# Designing a minibinder against a NifU C-terminal domain protein

The target was the NIF system FeS cluster assembly NifU C-terminal domain-containing protein from Actinomycetota.

Target sequence: MRTQVEETIEVIRPALQADGGDIILREVDETTGIVSVTLTGACGTCPASDQTLKAGIERIMRDRIDGITEVIAV

Starting binder: SIAARARRLFREARRLLRRFGFDQSNITFVEKLENIVNAKDDGLLRDERRFARVLLEARRRRFRAFRRENPSDARRTERVIRLIERIIRVLAQ

Backbone model:
């Protein structure tokens, strides 16, 4: 699970960097399927875009990785 | 191709953003995202296209908020929003 999460993050990182932000993996809870990340830069400063971004990352992870339930920003 | 159609729309978006005087950060975002969409012709483009759509949707919401808060720029901002919507539709195909 963690390796697949790391691979997925590397797929999305270039586009996040294009938007002026980045993503840091904090934790993968394999029992609950909850992934904890930190979004840095411009990605964390606009409430209108934050929810769309989090939901999009979560959707991609759940589609790519069995057992993922939620992505949370910490 | 989807990538070719998207590339043309990205180029048009850059021209529009420059002409209307939007911040360089918007132009840089469009340039970098275009490069990502056009970097490969293989199956990895599928996931990259999906995430490019996510970022475009998020940026569209930012432009919608800007339009609401800046009525004097509303027509210019609306044209940018419509172009972003066209790119999103192409990438969804």
């Amino acid at each position: 699970m963690r390796t697949q999460v790391e691979e997925t993050i590397e797929v999305i990182r270039p586009a996040l960097q294009a938007d002026g932000g980045d993503i840091i993996l904090r934790e993968v809870d394999e029992t609950t399927g909850i992934v904890s990340v930190t979004l840095t830069g411009a990605c964390g400063t606009c409430p209108a875009s934050d929810q769309t971004l989090k939901a999009g990352i979560e959707r991609i992870m759940r589609d790519r990785i069995d057992g993922i339930t939620e992505v949370i920003a910490v | 191709s989807i990538a070719a159609r998207a590339r043309r729309l990205f180029r048009e978006a850059r021209r529009l953003l420059r002409r209307f005087g939007f911040d360089q950060s918007n132009i840089t975002f469009v340039e970098k995202l275009e490069n990502i969409v056009n970097a490969k012709d293989d199956g990895l483009l599928r996931d990259e296209r999906r995430f490019a759509r996510v970022l475009l949707e998020a940026r569209r919401r930012r432009f919608r908020a800007f339009r609401r808060e800046n009525p004097s720029d509303a027509r210019r901002t609306e044209r940018v929003i419509r172009l972003i919507e066209r790119i999103i539709r192409v990438l969804a195909q």

All structures and binding outcomes here were predicted by computation, and none was measured.

## The contact surfaces of helices 2 and 3

In step 1, the binder substitutions D47N and A58M appeared to impair predicted binding. On helix 3, D47 had formed a salt bridge with target R64, and A58 had rested against target S49 and T52. The variant could not be placed reliably on the target. Either the lost charge or the longer side chain could have been responsible.

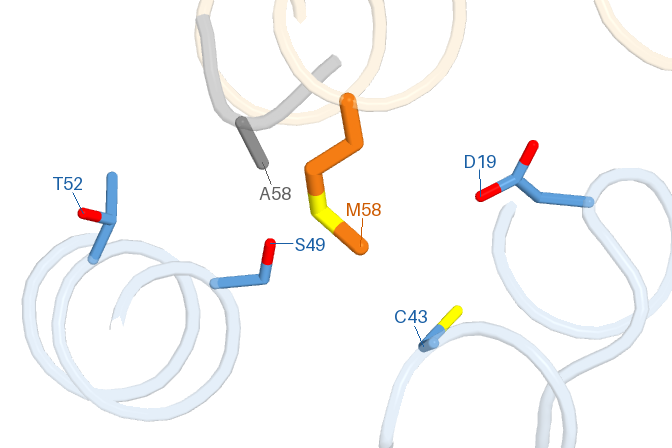
A58M near target S49 and T52, with the old side chain in gray, the new one in orange and target residues in blue. Throughout, dashed lines are the polar contacts of just the one model drawn; the text goes by what most predictions agree on, which may be fewer bonds.

Step 2 introduced K32I and R50K, and the baseline, still the starting design, was predicted to remain the better binder. K32 had leaned on target A18, while R50 had paired with target D63 despite the like charge of target R59 nearby. No dependable complex emerged, so the effects of the two substitutions could not be told apart.

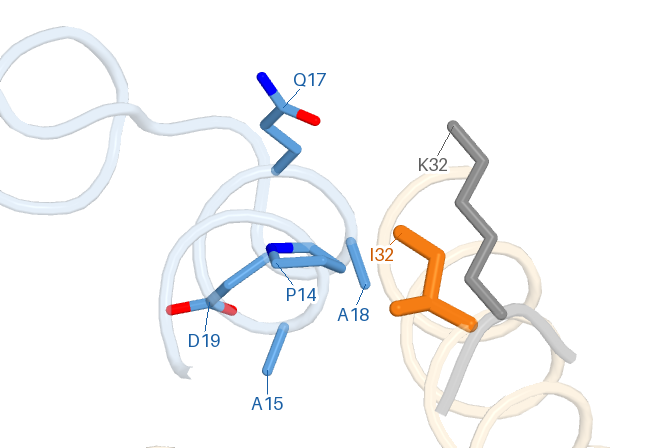
K32I laid onto the earlier design's pose, near target P14, A15 and A18.

The F29M and E57R variant of step 3 showed reduced binding in the prediction. F29 had lain against target D19, whereas E57 had only grazed target T52. The variant's position was uncertain. Losing the aromatic surface was a plausible cause, but so was the charge reversal.

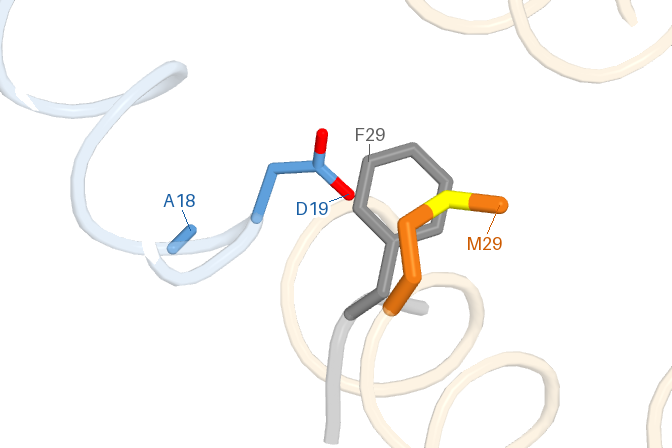
F29M beside target A18 and D19.

## Around the leucines facing target A15

L55R, in step 4, appeared to weaken modelled binding. L55 had nestled against target A15, L16 and D19. Although an arginine might in principle pair with that aspartate, no convincing bound arrangement was found. The likely difficulty was putting a charge against the nonpolar alanine and leucine.

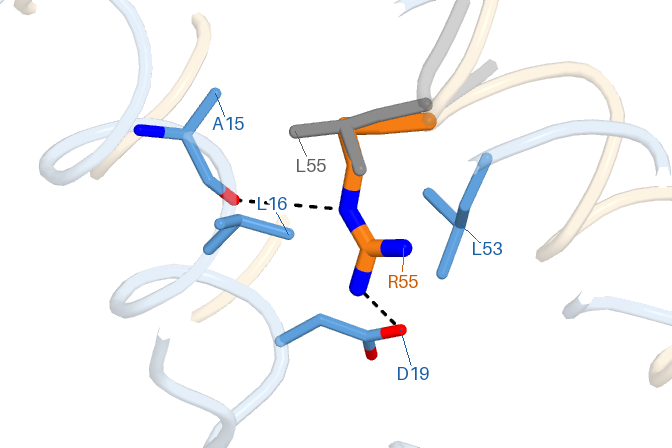
L55R among target A15, L16, D19 and L53.

With L33I in step 5, the baseline was roughly matched in predicted binding, and the substitution was not kept. L33 had only brushed target A15 and A18, and isoleucine made no persistent contact. At this stage, the position seemed to tolerate another hydrophobic residue of the same size.

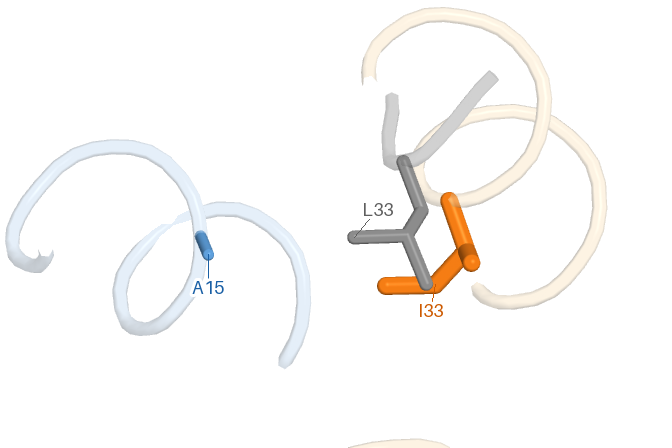
L33I near target A15.

Step 6's variant, L33M with L55Y, showed poorer computed binding. It had no trustworthy placement to compare with the light touch of L33 or the closer fit of L55 against target A15, L16 and D19. Given the arginine result, the bulky tyrosine was the natural suspect, although neither substitution was tested alone.

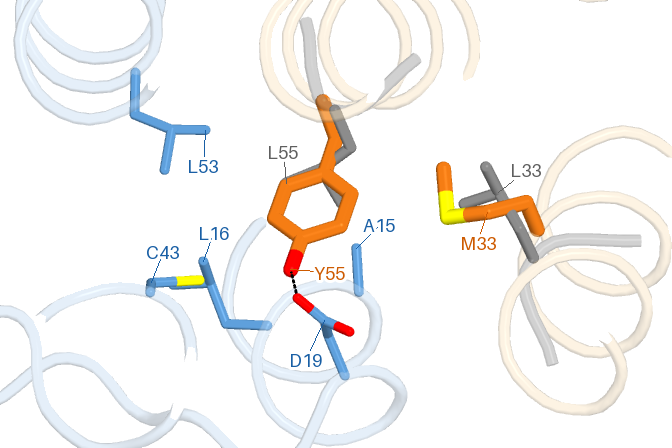
L55Y and L33M with target A15, L16, D19 and L53.

In step 7, K32Y and A58Q appeared to lower predicted affinity. An aromatic ring replaced the lysine beside target A18, and a polar amide replaced the methyl group beside target S49 and T52. The resulting complex was too uncertain to show what either new side chain did.

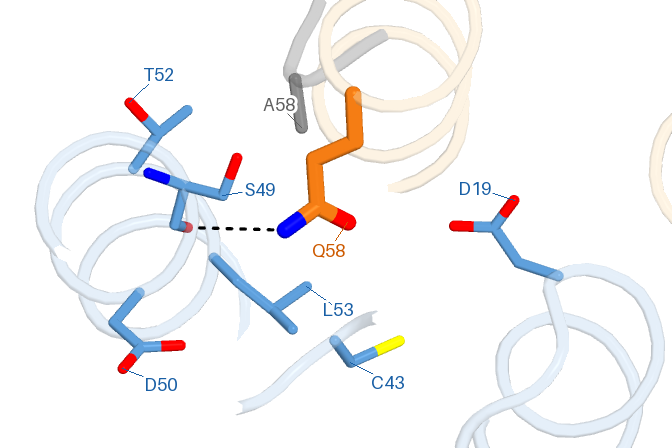
A58Q near target S49, D50, T52 and L53.

Step 8 made L55H alone, which left the baseline the stronger predicted binder. Histidine gave no reliable binding geometry. Like arginine and tyrosine, it brought polar atoms to the spot where leucine had met target A15 and L16, suggesting that this patch preferred an aliphatic partner.

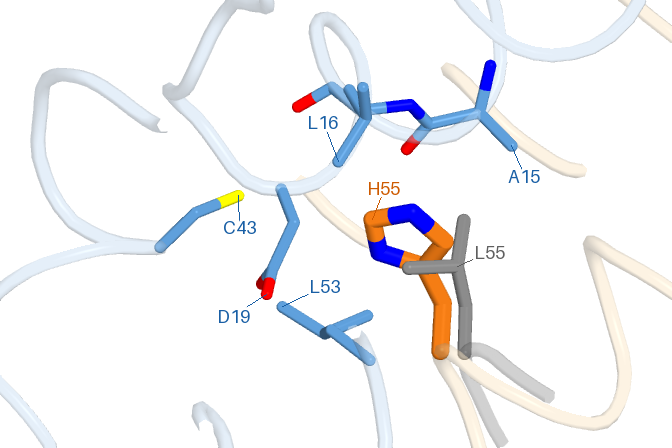
L55H among target A15, L16, D19 and L53.

## Helix 3 and positions outside the interface

The A58L variant of step 9 showed improved binding in the model and became the baseline. Leucine kept alanine's contacts with target S49 and T52 and also reached target L53. Elsewhere, F29 gained contact with target A18 and L33 settled against target A15, while V54 lost contact with target G56. The larger nonpolar side chain probably filled space that alanine had left open, so size alone was unlikely to explain the earlier pairs containing A58M and A58Q.

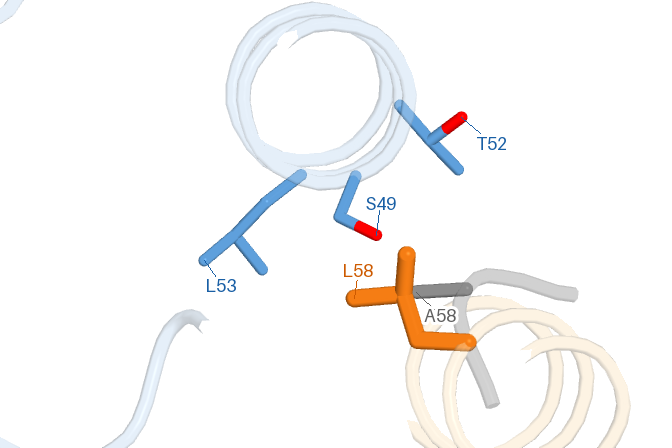
A58L with target S49, T52 and L53.

E48K, in step 10, appeared to improve predicted binding greatly and was carried forward. Both glutamate and lysine lay against target V11, and the binder's loop residue L44 now joined them there. That extra packing hardly explained so large a gain. The charge reversal may have suited the acidic target, but lysine formed no salt bridge to confirm it.

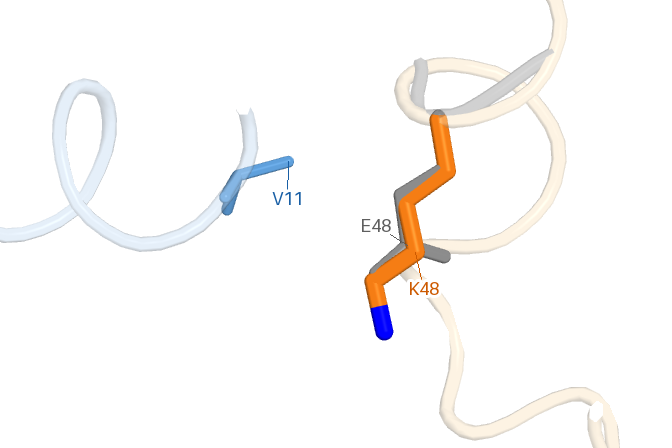
E48K beside target V11.

Once A4R and N38T were added in step 11, the baseline was outperformed in computed binding, and both were kept. Neither position 4 on helix 1 nor position 38 on helix 2 held a lasting contact with the target, before or after. The contacts therefore left this gain unexplained.

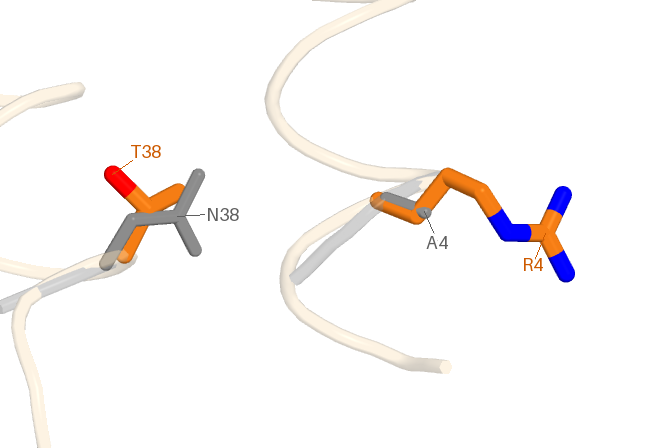
A4R and N38T, with no target residue close enough to be drawn.

## Helix 2 along target P14 to D19

The F29Y and I36M variant of step 12 showed sharply reduced binding in the prediction. Tyrosine preserved phenylalanine's contacts with target A18 and D19, but methionine held only target A15, where isoleucine had also covered target P14. L33 came away from target A15 and L55 from target L16, while L44 shifted from target V11 to target R64 and D47 met target I60. This looked like a wider shift in the fit, which either substitution could have caused.

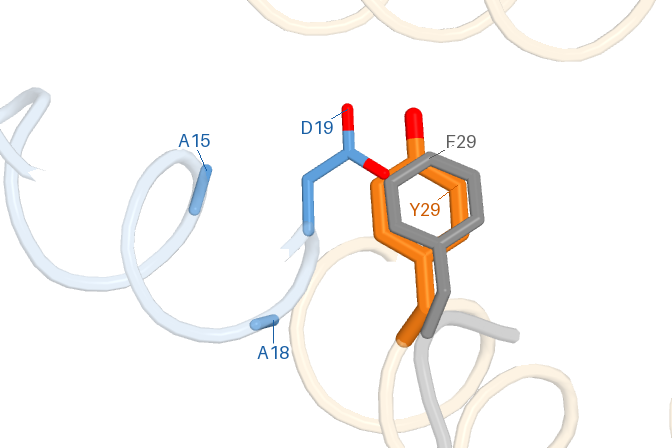
F29Y near target A15, A18 and D19.

In step 13, L33A appeared to damage modelled binding severely. Leucine had by now been resting on target A15, whereas alanine merely skimmed target A18. A new contact between F51 and target G56 did not make up the difference. Since isoleucine had been tolerated earlier without steady target contact, hydrophobic bulk here may also have supported the binder's own helices.

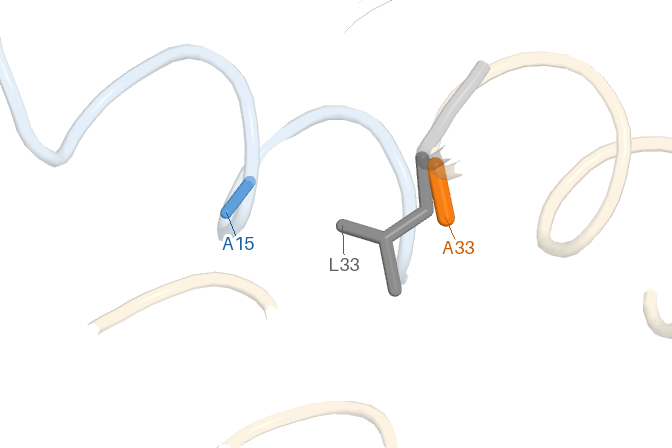
L33A near target A15.

## The hydrophobic face and salt bridges of helix 3

Step 14 combined F51L with E57N, and the baseline was expected to remain the better binder. F51 had spanned target I12, A15, L16, L53, I57 and I60. Leucine reached only target I12, A15 and L16, although D47 gained contact with target I60 and L55 with target D19. Binder position 57 had no stable target contact in either form, so losing the ring was the likelier cause, though it was not isolated.

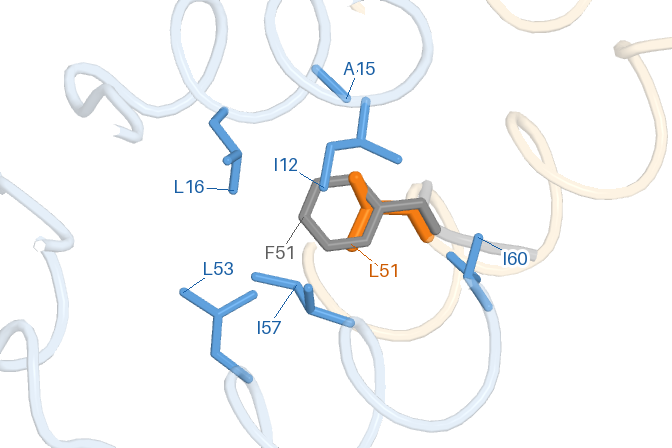
F51L among target I12, A15, L16, L53, I57 and I60.

The D47G variant of step 15 showed much weaker predicted binding. Aspartate's salt bridge to target R64 disappeared, and glycine made only glancing contact with target V11 and I60. The charge pair probably mattered, which would also fit the result with D47N in step 1. Glycine may additionally have loosened the helix.

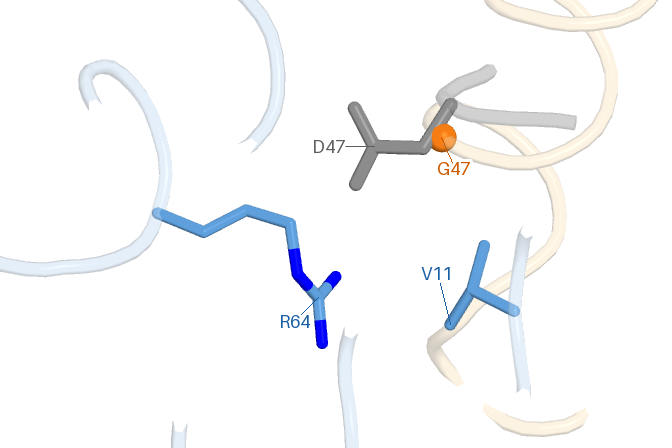
D47G with target V11 and R64.

K48V and R59E, in step 16, appeared to impair computed binding heavily. K48 had sat against target V11, and binder R59 had formed a salt bridge with target D19. The variant found no well-defined position on the target. Glutamate would be expected to repel that aspartate, but the lysine that had helped in step 10 was also gone, so both could have contributed.

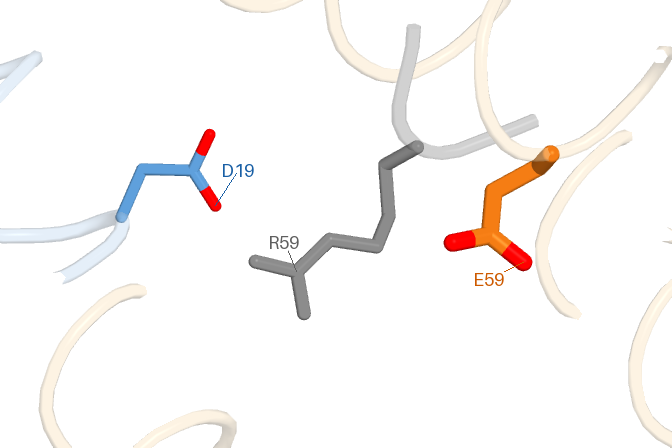
Binder R59E laid onto the earlier design's pose, near target D19.

With K32V and F51M in step 17, the baseline stayed far ahead in predicted affinity. Valine retained lysine's contact with target A18. Methionine held target I12, I57 and I60 but lost target A15, L16 and L53, while D47 again met target I60 and L55 met target D19. Like leucine, methionine covered only part of phenylalanine's site, which plausibly hurt, though valine's poor fit to helices offered another explanation.

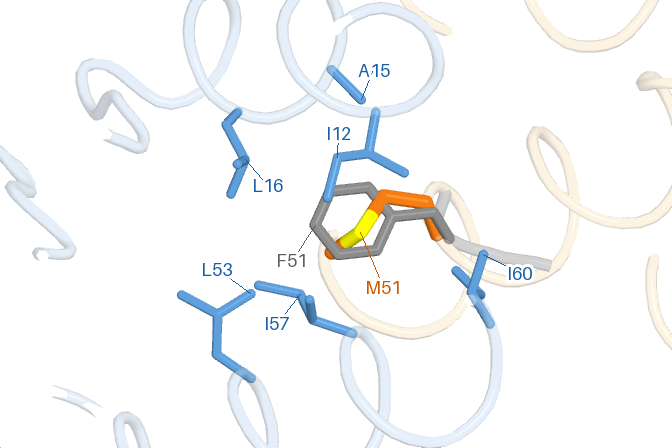
F51M among target I12, A15, L16, L53, I57 and I60.

The L58H variant of step 18 showed reduced binding in the model. Histidine made a hydrogen bond to target D50 but gave up leucine's packing against target S49, T52 and L53. The polar interaction was apparently worth less than the fit it replaced.

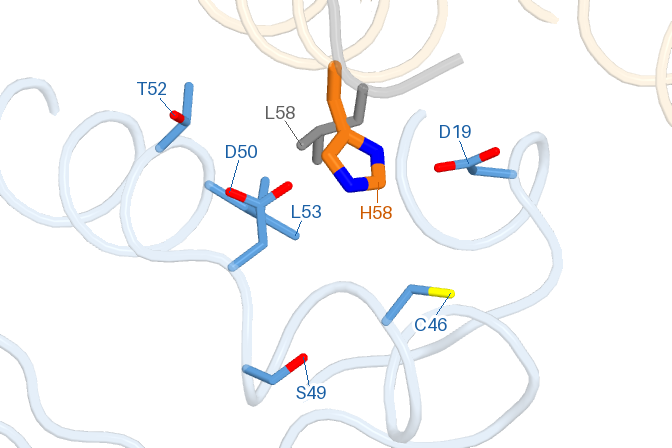
L58H near target S49, D50, T52 and L53.

## The whole interface

The best design came from step 11 and carried A4R, N38T, E48K and A58L. It was predicted to bind far better than the starting design, with a confidently modelled interface.

Final binder: SIARRARRLFREARRLLRRFGFDQSNITFVEKLENIVTAKDDGLLRDKRRFARVLLELRRRRFRAFRRENPSDARRTERVIRLIERIIRVLAQ

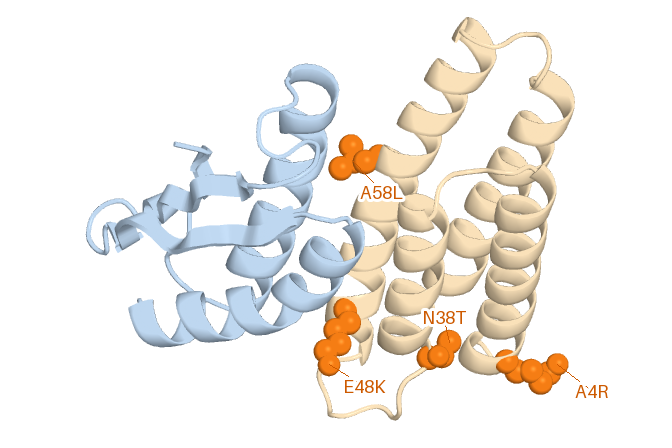
The final complex, with the target in pale blue, the binder in pale orange and side chains that differ from the start as orange spheres.

The predictions favored a hydrophobic stripe along binder helix 3. It had phenylalanine at 51 bridging the target helices that carry L16 and I57, and leucines at 55 against target A15 and L16 and at 58 reaching target L53. Helix 2 backed this with F29, K32, I36 and a leucine-sized residue at 33.

Around that stripe, they favored aspartate at 47 for target R64, arginine at 59 for target D19, and lysine over glutamate at 48, which joined L44 on target V11. R50 paired with target D63, though like binder R59 it was never changed alone. V54 added packing and R61 hydrogen-bonded to target T52, but neither was varied.

The choices to avoid, by these predictions, were polar or charged residues at 55, histidine at 58, alanine at 33 and glycine at 47. Paired substitutions also argued, less firmly, against removing the ring at 51 or placing an acid at binder position 59.